# Redesigning an antibody Fv against a Pseudovibrio DUF2267 protein

Our target is a DUF2267 domain-containing protein from Pseudovibrio: MPQEYQLASQQYEAFLLDAMESMDLVTRNRTYTCVQATLLAFRNRLTAEQVLTFADTLPVVLRAIFTSGWSRDDFNPEFGTMEDWVADAKALRRLHNFSDDKTPAGVAKVLRRHVDLPHFEQVLQQIGPDAMQFWGFESTAEAEAS

We start from this Fv, its heavy chain (HC) and light chain (LC) each numbered sequentially: VH: EVQLQESGPSLVKPSQTLSLTCSVTGDSIIDWYWSWIRKFPGNKLEYMGYIQANGSTFYHPSLKSRISITRDTSKNQYYLQLNSVTTEDTATYYCARGSLEYWGQGTSVTVSS VL: DIVLTQSPATLSVTPGDSVSLSCRASQSVGTFLHWYQQKSHESPRLLIKYANQSMSGIPSRFSGSGSGTDFTLSINSVETEDFGMYFCQQSKQKLTTFGGGTKLEIK

Predicted structure:
């Protein structure tokens, strides 16, 4: 059995604890909800082939979360903005008081620590610039010249 | 603003170990992957390798037996160690963020007796 | 290893000229080809990533084109600040490689 499957629970626990600490969340359940909502909001912007290709970059448990309940009818070809991604995340989890617009960015920061980042970046580039931006691959404050 | 700065000796004797430090400000080194590149006399660039957030590394195959890239997250620094240097290792050494969007200013290292 | 061959090795021009720099890969790199400028005593500066995506703050006179094995960096109306070395880089493989460079110099 490949090592990634043998260690899947340990890797997920490490990811979840890192996300809790990084995003200042109190419970595993709340953290899971934020992670799931972010993954599903991204998934809704992908074609079937892109869903499968991106899923292969994820740790095993996150791959299962990302692919669970997938339907070809969920595809939205308009990638949208951070506001749209936050709105989708809220709708997927019915979080009426979900006011932290930085949840997708927070999940992105933690996920980048838990993937093979060069490969993850390459897959995102193949999807397109909007996918790159979703996961935080953009110019820094230097480009804003303020 | 992300800034990288190399530091270390400018002169190393053959057969010794070259050790360089990259100090990073404006970003946390656990958020990205980080590279070492060198430029030989004659303007030839060589990618040496990288270190990722989880500590895993990739090294140029010709260097794999004598290179080590490590990090200290508490100091926000990462390091290059190149063992058993020869005069052919004389170069300007750069640290850079993974996609090579941000580079340090470079440090010139001469290997000679 | 993917070998990147840049031509010409040296390009002598007068400010105001428009120029094209060539980079050819020994095998397809798709669009995973990037362009850098390096002036004397400076570190490399990323101009164009993924063949044709200009970095923020790069003058519009710089543009990139190509895919697969043949790539071009174009500079419309060269300015005096543009003189220096230009390198291409592929990131298709884990072992990223660079071209030998093109020196852009004043005629």

Every structure and binding effect here is predicted, and none is measured.

## HC Y33S and LC Y50F

We begin with HC Y33S and LC Y50F. Both tyrosines hydrogen-bond to target E121. HC Y33 also rests against target L117 and P118, and LC Y50 against target Q125 and M132.

Relative to the baseline, our starting design, the pair makes the Fv a far poorer predicted binder. No reliable pose emerges. Serine is probably too small to replace the ring, though we cannot separate the two replacements.

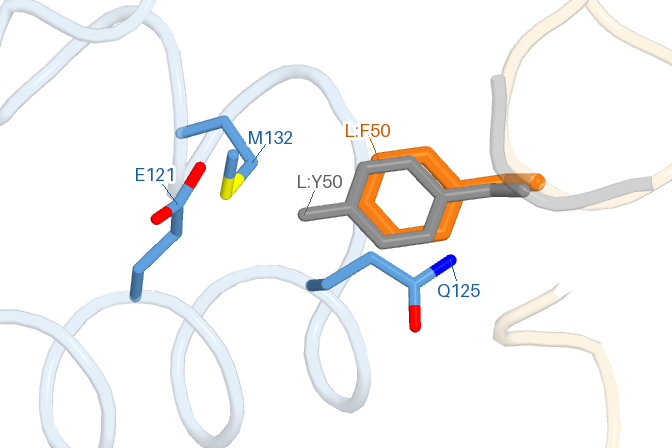
LC Y50F, overlaid on the earlier pose, with the old side chain gray, the new one orange, and target E121, Q125 and M132 blue. The close-ups each come from a single predicted structure, whose polar contacts are dashed; the description keeps to bonds found in a majority of the models.

## HC Y102L and LC Q53I

Next come HC Y102L and LC Q53I. The tyrosine has no lasting target contact, and the glutamine only grazes target Q125 and P129.

With these in place, the Fv is expected to bind worse. Its placement becomes uncertain, and such faint contacts don't explain the loss.

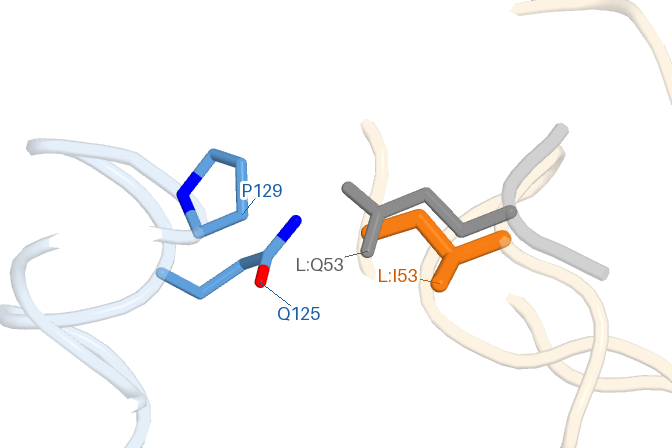
LC Q53I beside target Q125 and P129.

## HC Y33N, Y50E and Y102W

Now take HC Y33N, Y50E and Y102W. HC Y33 meets target L117, P118 and E121, HC Y50 leans on that same proline, and HC Y102 has no steady partner.

In predicted binding, this is a large step backward, with no dependable pose. Aromatic faces suit proline, so trading both rings for small polar groups plausibly leaves target P118 uncovered.

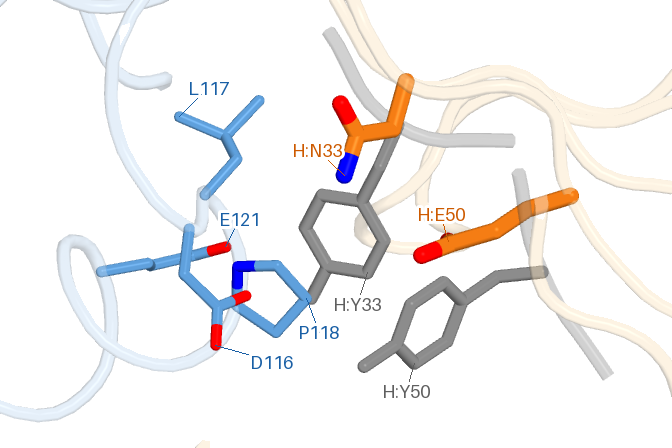
HC Y33N and Y50E near target D116, L117, P118 and E121.

## HC Y33Q and Y102T

This mutant pairs HC Y33Q, at the ring touching target L117, P118 and E121, with Y102T at the unengaged HC position.

The replacements make the Fv a much poorer predicted binder than the baseline, and it finds no clear seat. Glutamine can hydrogen-bond, but probably cannot supply tyrosine's broad, flat surface.

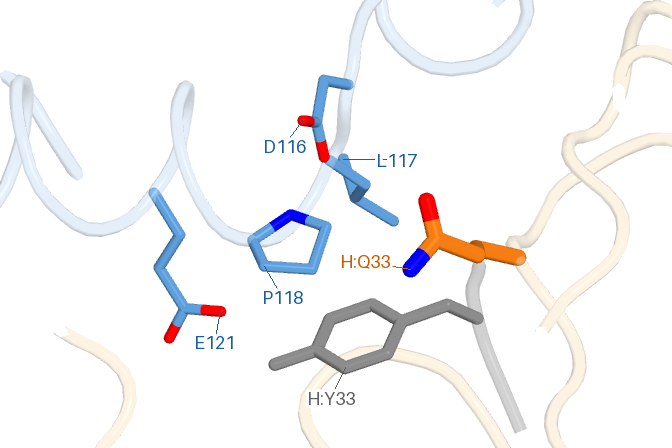
HC Y33Q with target D116, L117, P118 and E121.

## HC D31S, W32Y and E101T

Let's turn to HC D31S, W32Y and E101T. The aspartate forms salt bridges with target K109 and R113, the tryptophan lies against target R112 and F137, and the glutamate brushes target E138.

With all three in place, the Fv is predicted to bind far worse. The complex is too uncertain to read. Lost charge pairing and a smaller ring are both plausible causes.

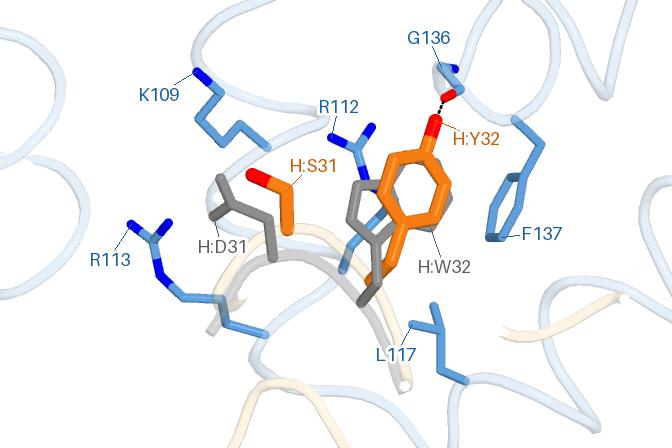
HC W32Y and D31S among target K109, R112, R113 and F137.

## HC Q52N and R97Q

Consider HC Q52N and R97Q. The original glutamine hydrogen-bonds to target D116 and the L117 backbone, and touches P118. The arginine just reaches target E138.

In predicted binding, this is an improvement, and it becomes our baseline. HC N52 keeps both hydrogen bonds and nestles against target D116, which gains a hydrogen bond from HC Y50 and a salt bridge from LC K94. Meanwhile, HC D31 releases target K109, and HC Y33 loses its bond to target E121. Closer engagement of target D116 may outweigh those losses, but neither replacement is tested alone.

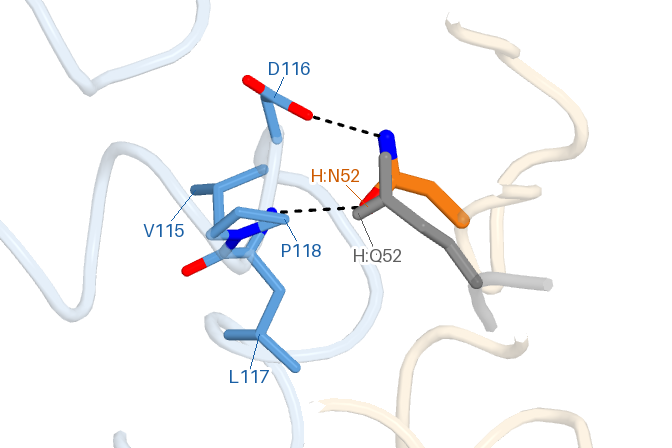
HC Q52N beside target V115, D116, L117 and P118.

## HC Y50D and LC Q93M

On that baseline come HC Y50D and LC Q93M. The tyrosine bonds to target D116 and covers P118, while the glutamine skims target Q122.

Together they make the Fv a far poorer predicted binder, without a trustworthy pose. Aspartate removes the ring and likely repels target D116.

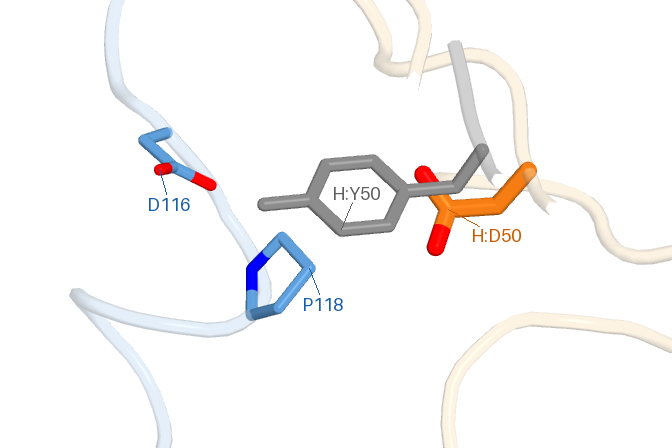
HC Y50D facing target D116 and P118.

## HC Q97R, LC Y50I and LC S54L

Here we have HC Q97R with LC Y50I and S54L. Only LC Y50 steadily engages the target, bonding to E121 and lying against Q125.

With these in place, the Fv is expected to bind about the same, so the baseline stays. LC I50 keeps the target Q125 contact but cannot bond to E121. LC L54 makes a backbone-to-backbone hydrogen bond with target A141, and HC R97 grazes target E138. HC I30 and D31 gain contacts, while target D116 loses its two new partners. The gains and losses may simply cancel.

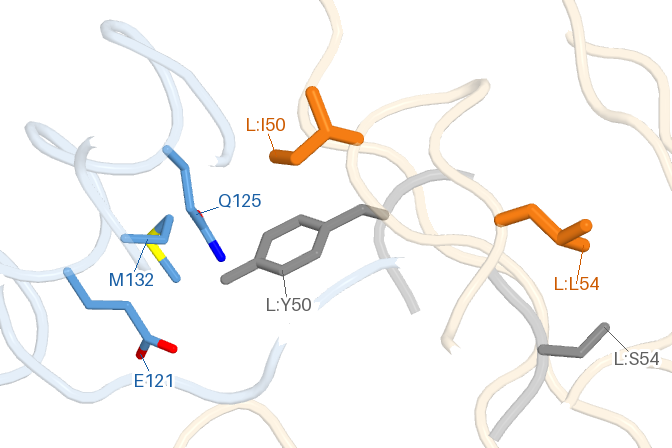
LC Y50I and S54L, with target E121, Q125 and M132.

## HC N52R and LC F32L

What about HC N52R and LC F32L? The asparagine holds target D116 and the L117 backbone, and the phenylalanine spans target Q122, Q125 and Q126 along a helix.

In predicted binding, this is a major step backward, and no pose is convincing. Arginine may be too bulky despite its complementary charge, and leucine may cover less of the helix.

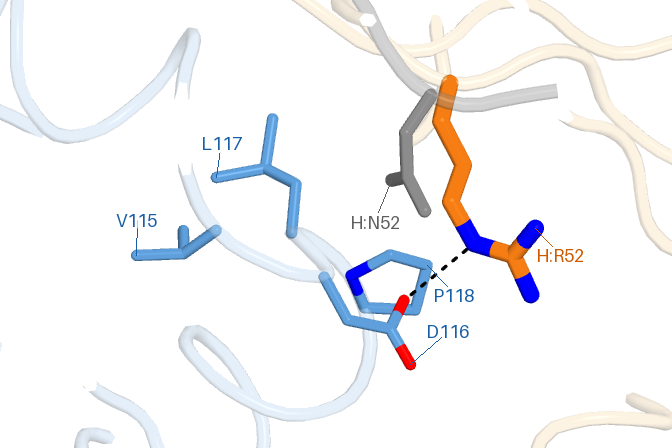
HC N52R near target V115, D116, L117 and P118.

## LC Y50P and S91E

Now for LC Y50P and S91E. The tyrosine contacts target E121 and Q125, and the serine's backbone hydrogen-bonds to target Q122.

Relative to the baseline, these make the Fv a far poorer predicted binder. Its position is unresolved. Proline could distort the loop, and glutamate could put an unwelcome charge near target E121.

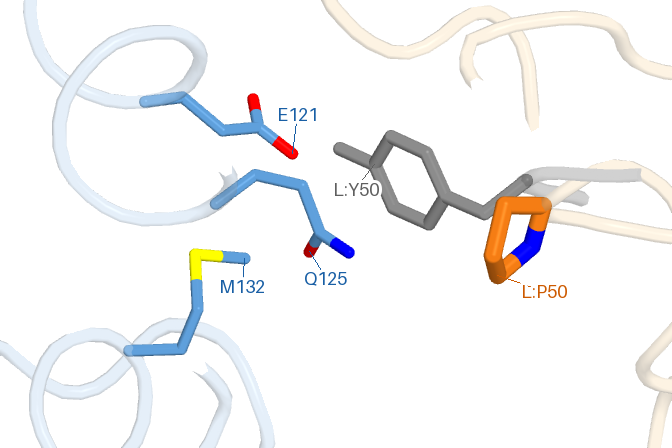
LC Y50P, overlaid on the earlier pose, with target E121, Q125 and M132.

## HC N52Q, LC Y50I and LC S54L

LC Y50I and S54L return, this time with HC N52Q. The asparagine bonds to target D116 and L117, the tyrosine meets target E121 and Q125, and the serine has no regular partner.

With these in place, the Fv is predicted to bind better, and we carry all three forward. HC Q52 keeps both hydrogen bonds, LC I50 rests on target Q125, and LC L54 again pairs backbones with target A141. Target E121 now bonds to HC Y33 and S99, and LC K49 reaches target T140, although a few contacts elsewhere fade.

The HC may be compensating for the lost tyrosine bond. Notice that the earlier mutant with this LC pair differs at both HC 52 and 97, so we cannot credit HC Q52 alone.

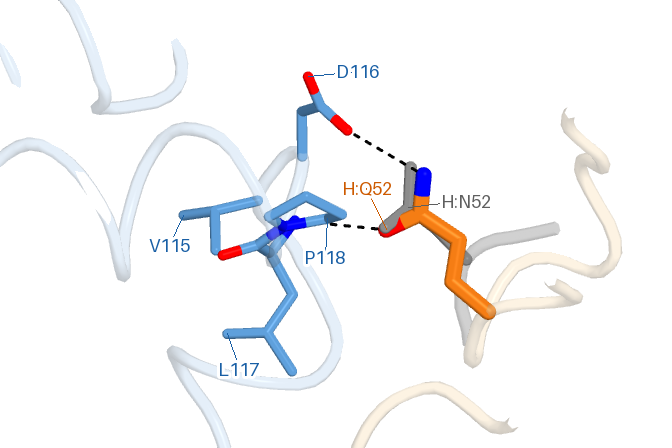
HC N52Q alongside target V115, D116, L117 and P118.

## HC I30T and W32Y

Next are HC I30T and W32Y. The isoleucine brushes target R113, and the tryptophan sits against target R112 and F137.

In predicted binding, this is a large step backward. HC T30 still brushes target R113, but HC Y32 loses both of tryptophan's partners and only grazes target L117. The HC S99 and LC K49 contacts also vanish. Losing the larger ring is the likelier cause, though it is not isolated.

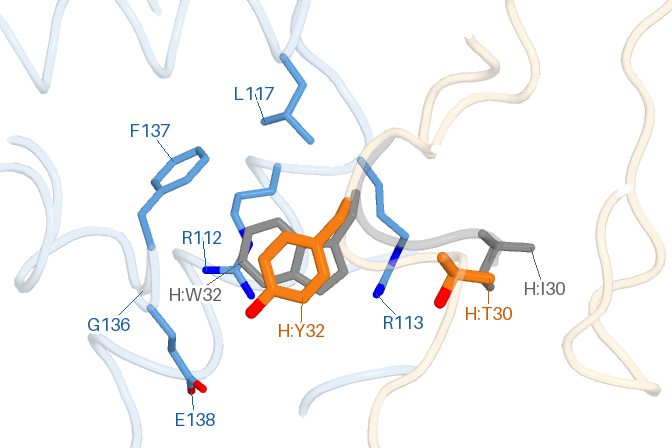
HC W32Y and I30T near target R112, R113, L117 and F137.

## HC Q52E, HC S99D and LC I50Y

This mutant combines HC Q52E and S99D with LC I50Y. The glutamine bonds to target D116 and L117, the serine bonds to target E121, and the isoleucine touches target Q125.

The combination makes the Fv a much poorer predicted binder than the baseline, with no settled pose. Both new acids would face target acids, so repulsion is a reasonable inference.

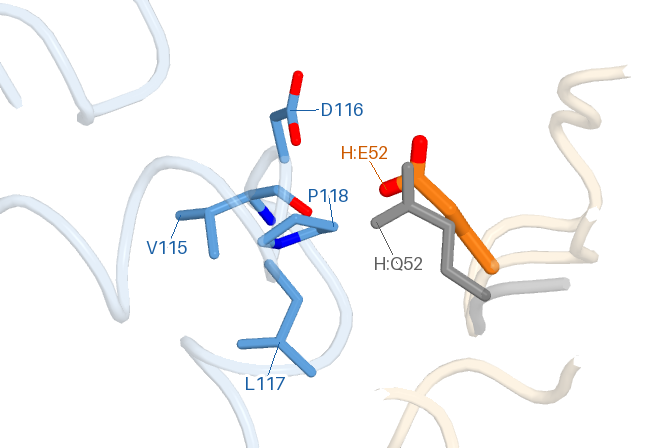
HC Q52E with target V115, D116, L117 and P118.

## HC Y50R and LC L54F

Now consider HC Y50R and LC L54F. The tyrosine covers target P118, and the leucine's backbone bonds to target A141.

With this pair in place, the Fv is expected to bind worse. Both contacts survive and others appear, so contacts don't explain the result. Perhaps flexible arginine suits proline less well than a ring does.

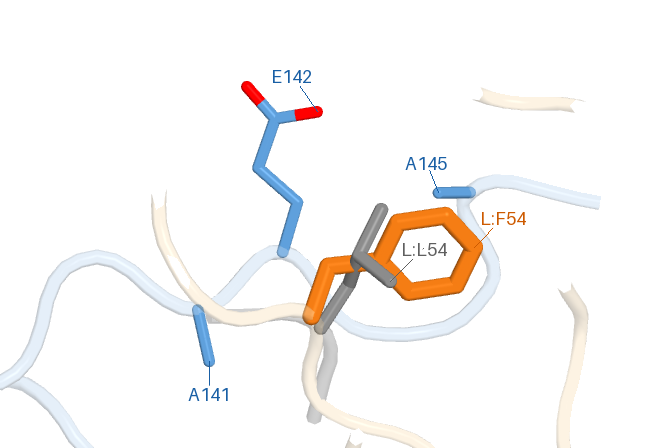
LC L54F beside target A141, E142 and A145.

## HC A53G and Q97R

Take HC A53G and Q97R. The alanine touches target R113, while the glutamine has no steady contact.

In predicted binding, this is an improvement and gives us a new baseline. HC G53 lets go of the target, but HC R97 forms a salt bridge with target E138. HC Q52 trades its bond to target D116 for one to the V115 backbone, and HC D31 and Y33 settle against target K109 and E121, respectively. Glycine may let its loop adjust while arginine anchors another, though their shares are unknown.

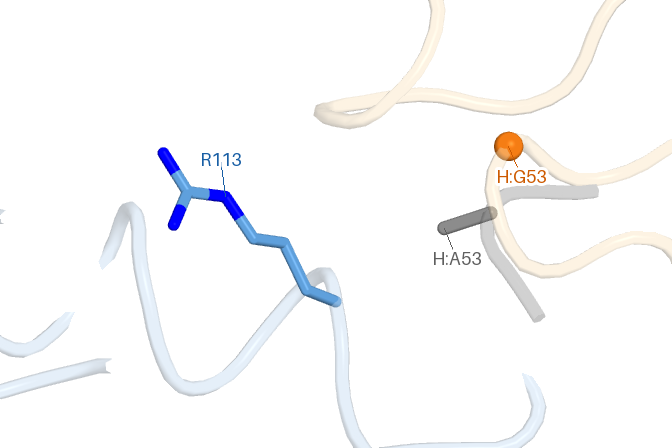
HC A53G beside target R113.

## The resulting design

That mutant is our overall best, predicted to bind far better than the start, with a confidently modelled interface. HC 52 and 97 have reverted, leaving only HC A53G, LC Y50I and LC S54L.

Here is its sequence: VH: EVQLQESGPSLVKPSQTLSLTCSVTGDSIIDWYWSWIRKFPGNKLEYMGYIQGNGSTFYHPSLKSRISITRDTSKNQYYLQLNSVTTEDTATYYCARGSLEYWGQGTSVTVSS VL: DIVLTQSPATLSVTPGDSVSLSCRASQSVGTFLHWYQQKSHESPRLLIKIANQLMSGIPSRFSGSGSGTDFTLSINSVETEDFGMYFCQQSKQKLTTFGGGTKLEIK

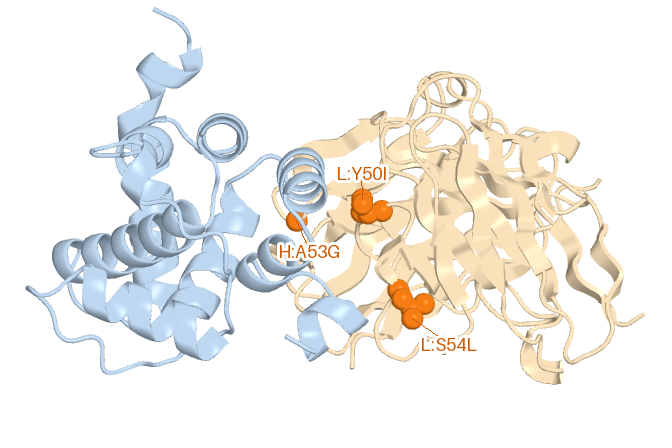
The whole final complex, target pale blue and binder pale orange, with side chains that differ from the start as orange spheres.

## What this target wants

The predictions favor an aromatic core: HC W32 against target R112 and F137, HC Y33 and Y50 around target P118, and LC F32 along target Q122 and Q126.

Around it, they favor a neutral amide at HC 52 for the target backbone, hydroxyls at HC 33 and 99 for target E121, and opposite charges pairing HC D31 with target R113 and HC R97 with target E138. Glycine at HC 53, isoleucine at LC 50 and leucine at LC 54 are supported only in combination.

They disfavor mutants that shrink the core rings, put acids near target D116 or E121, crowd HC 52 with arginine, or place proline at LC 50.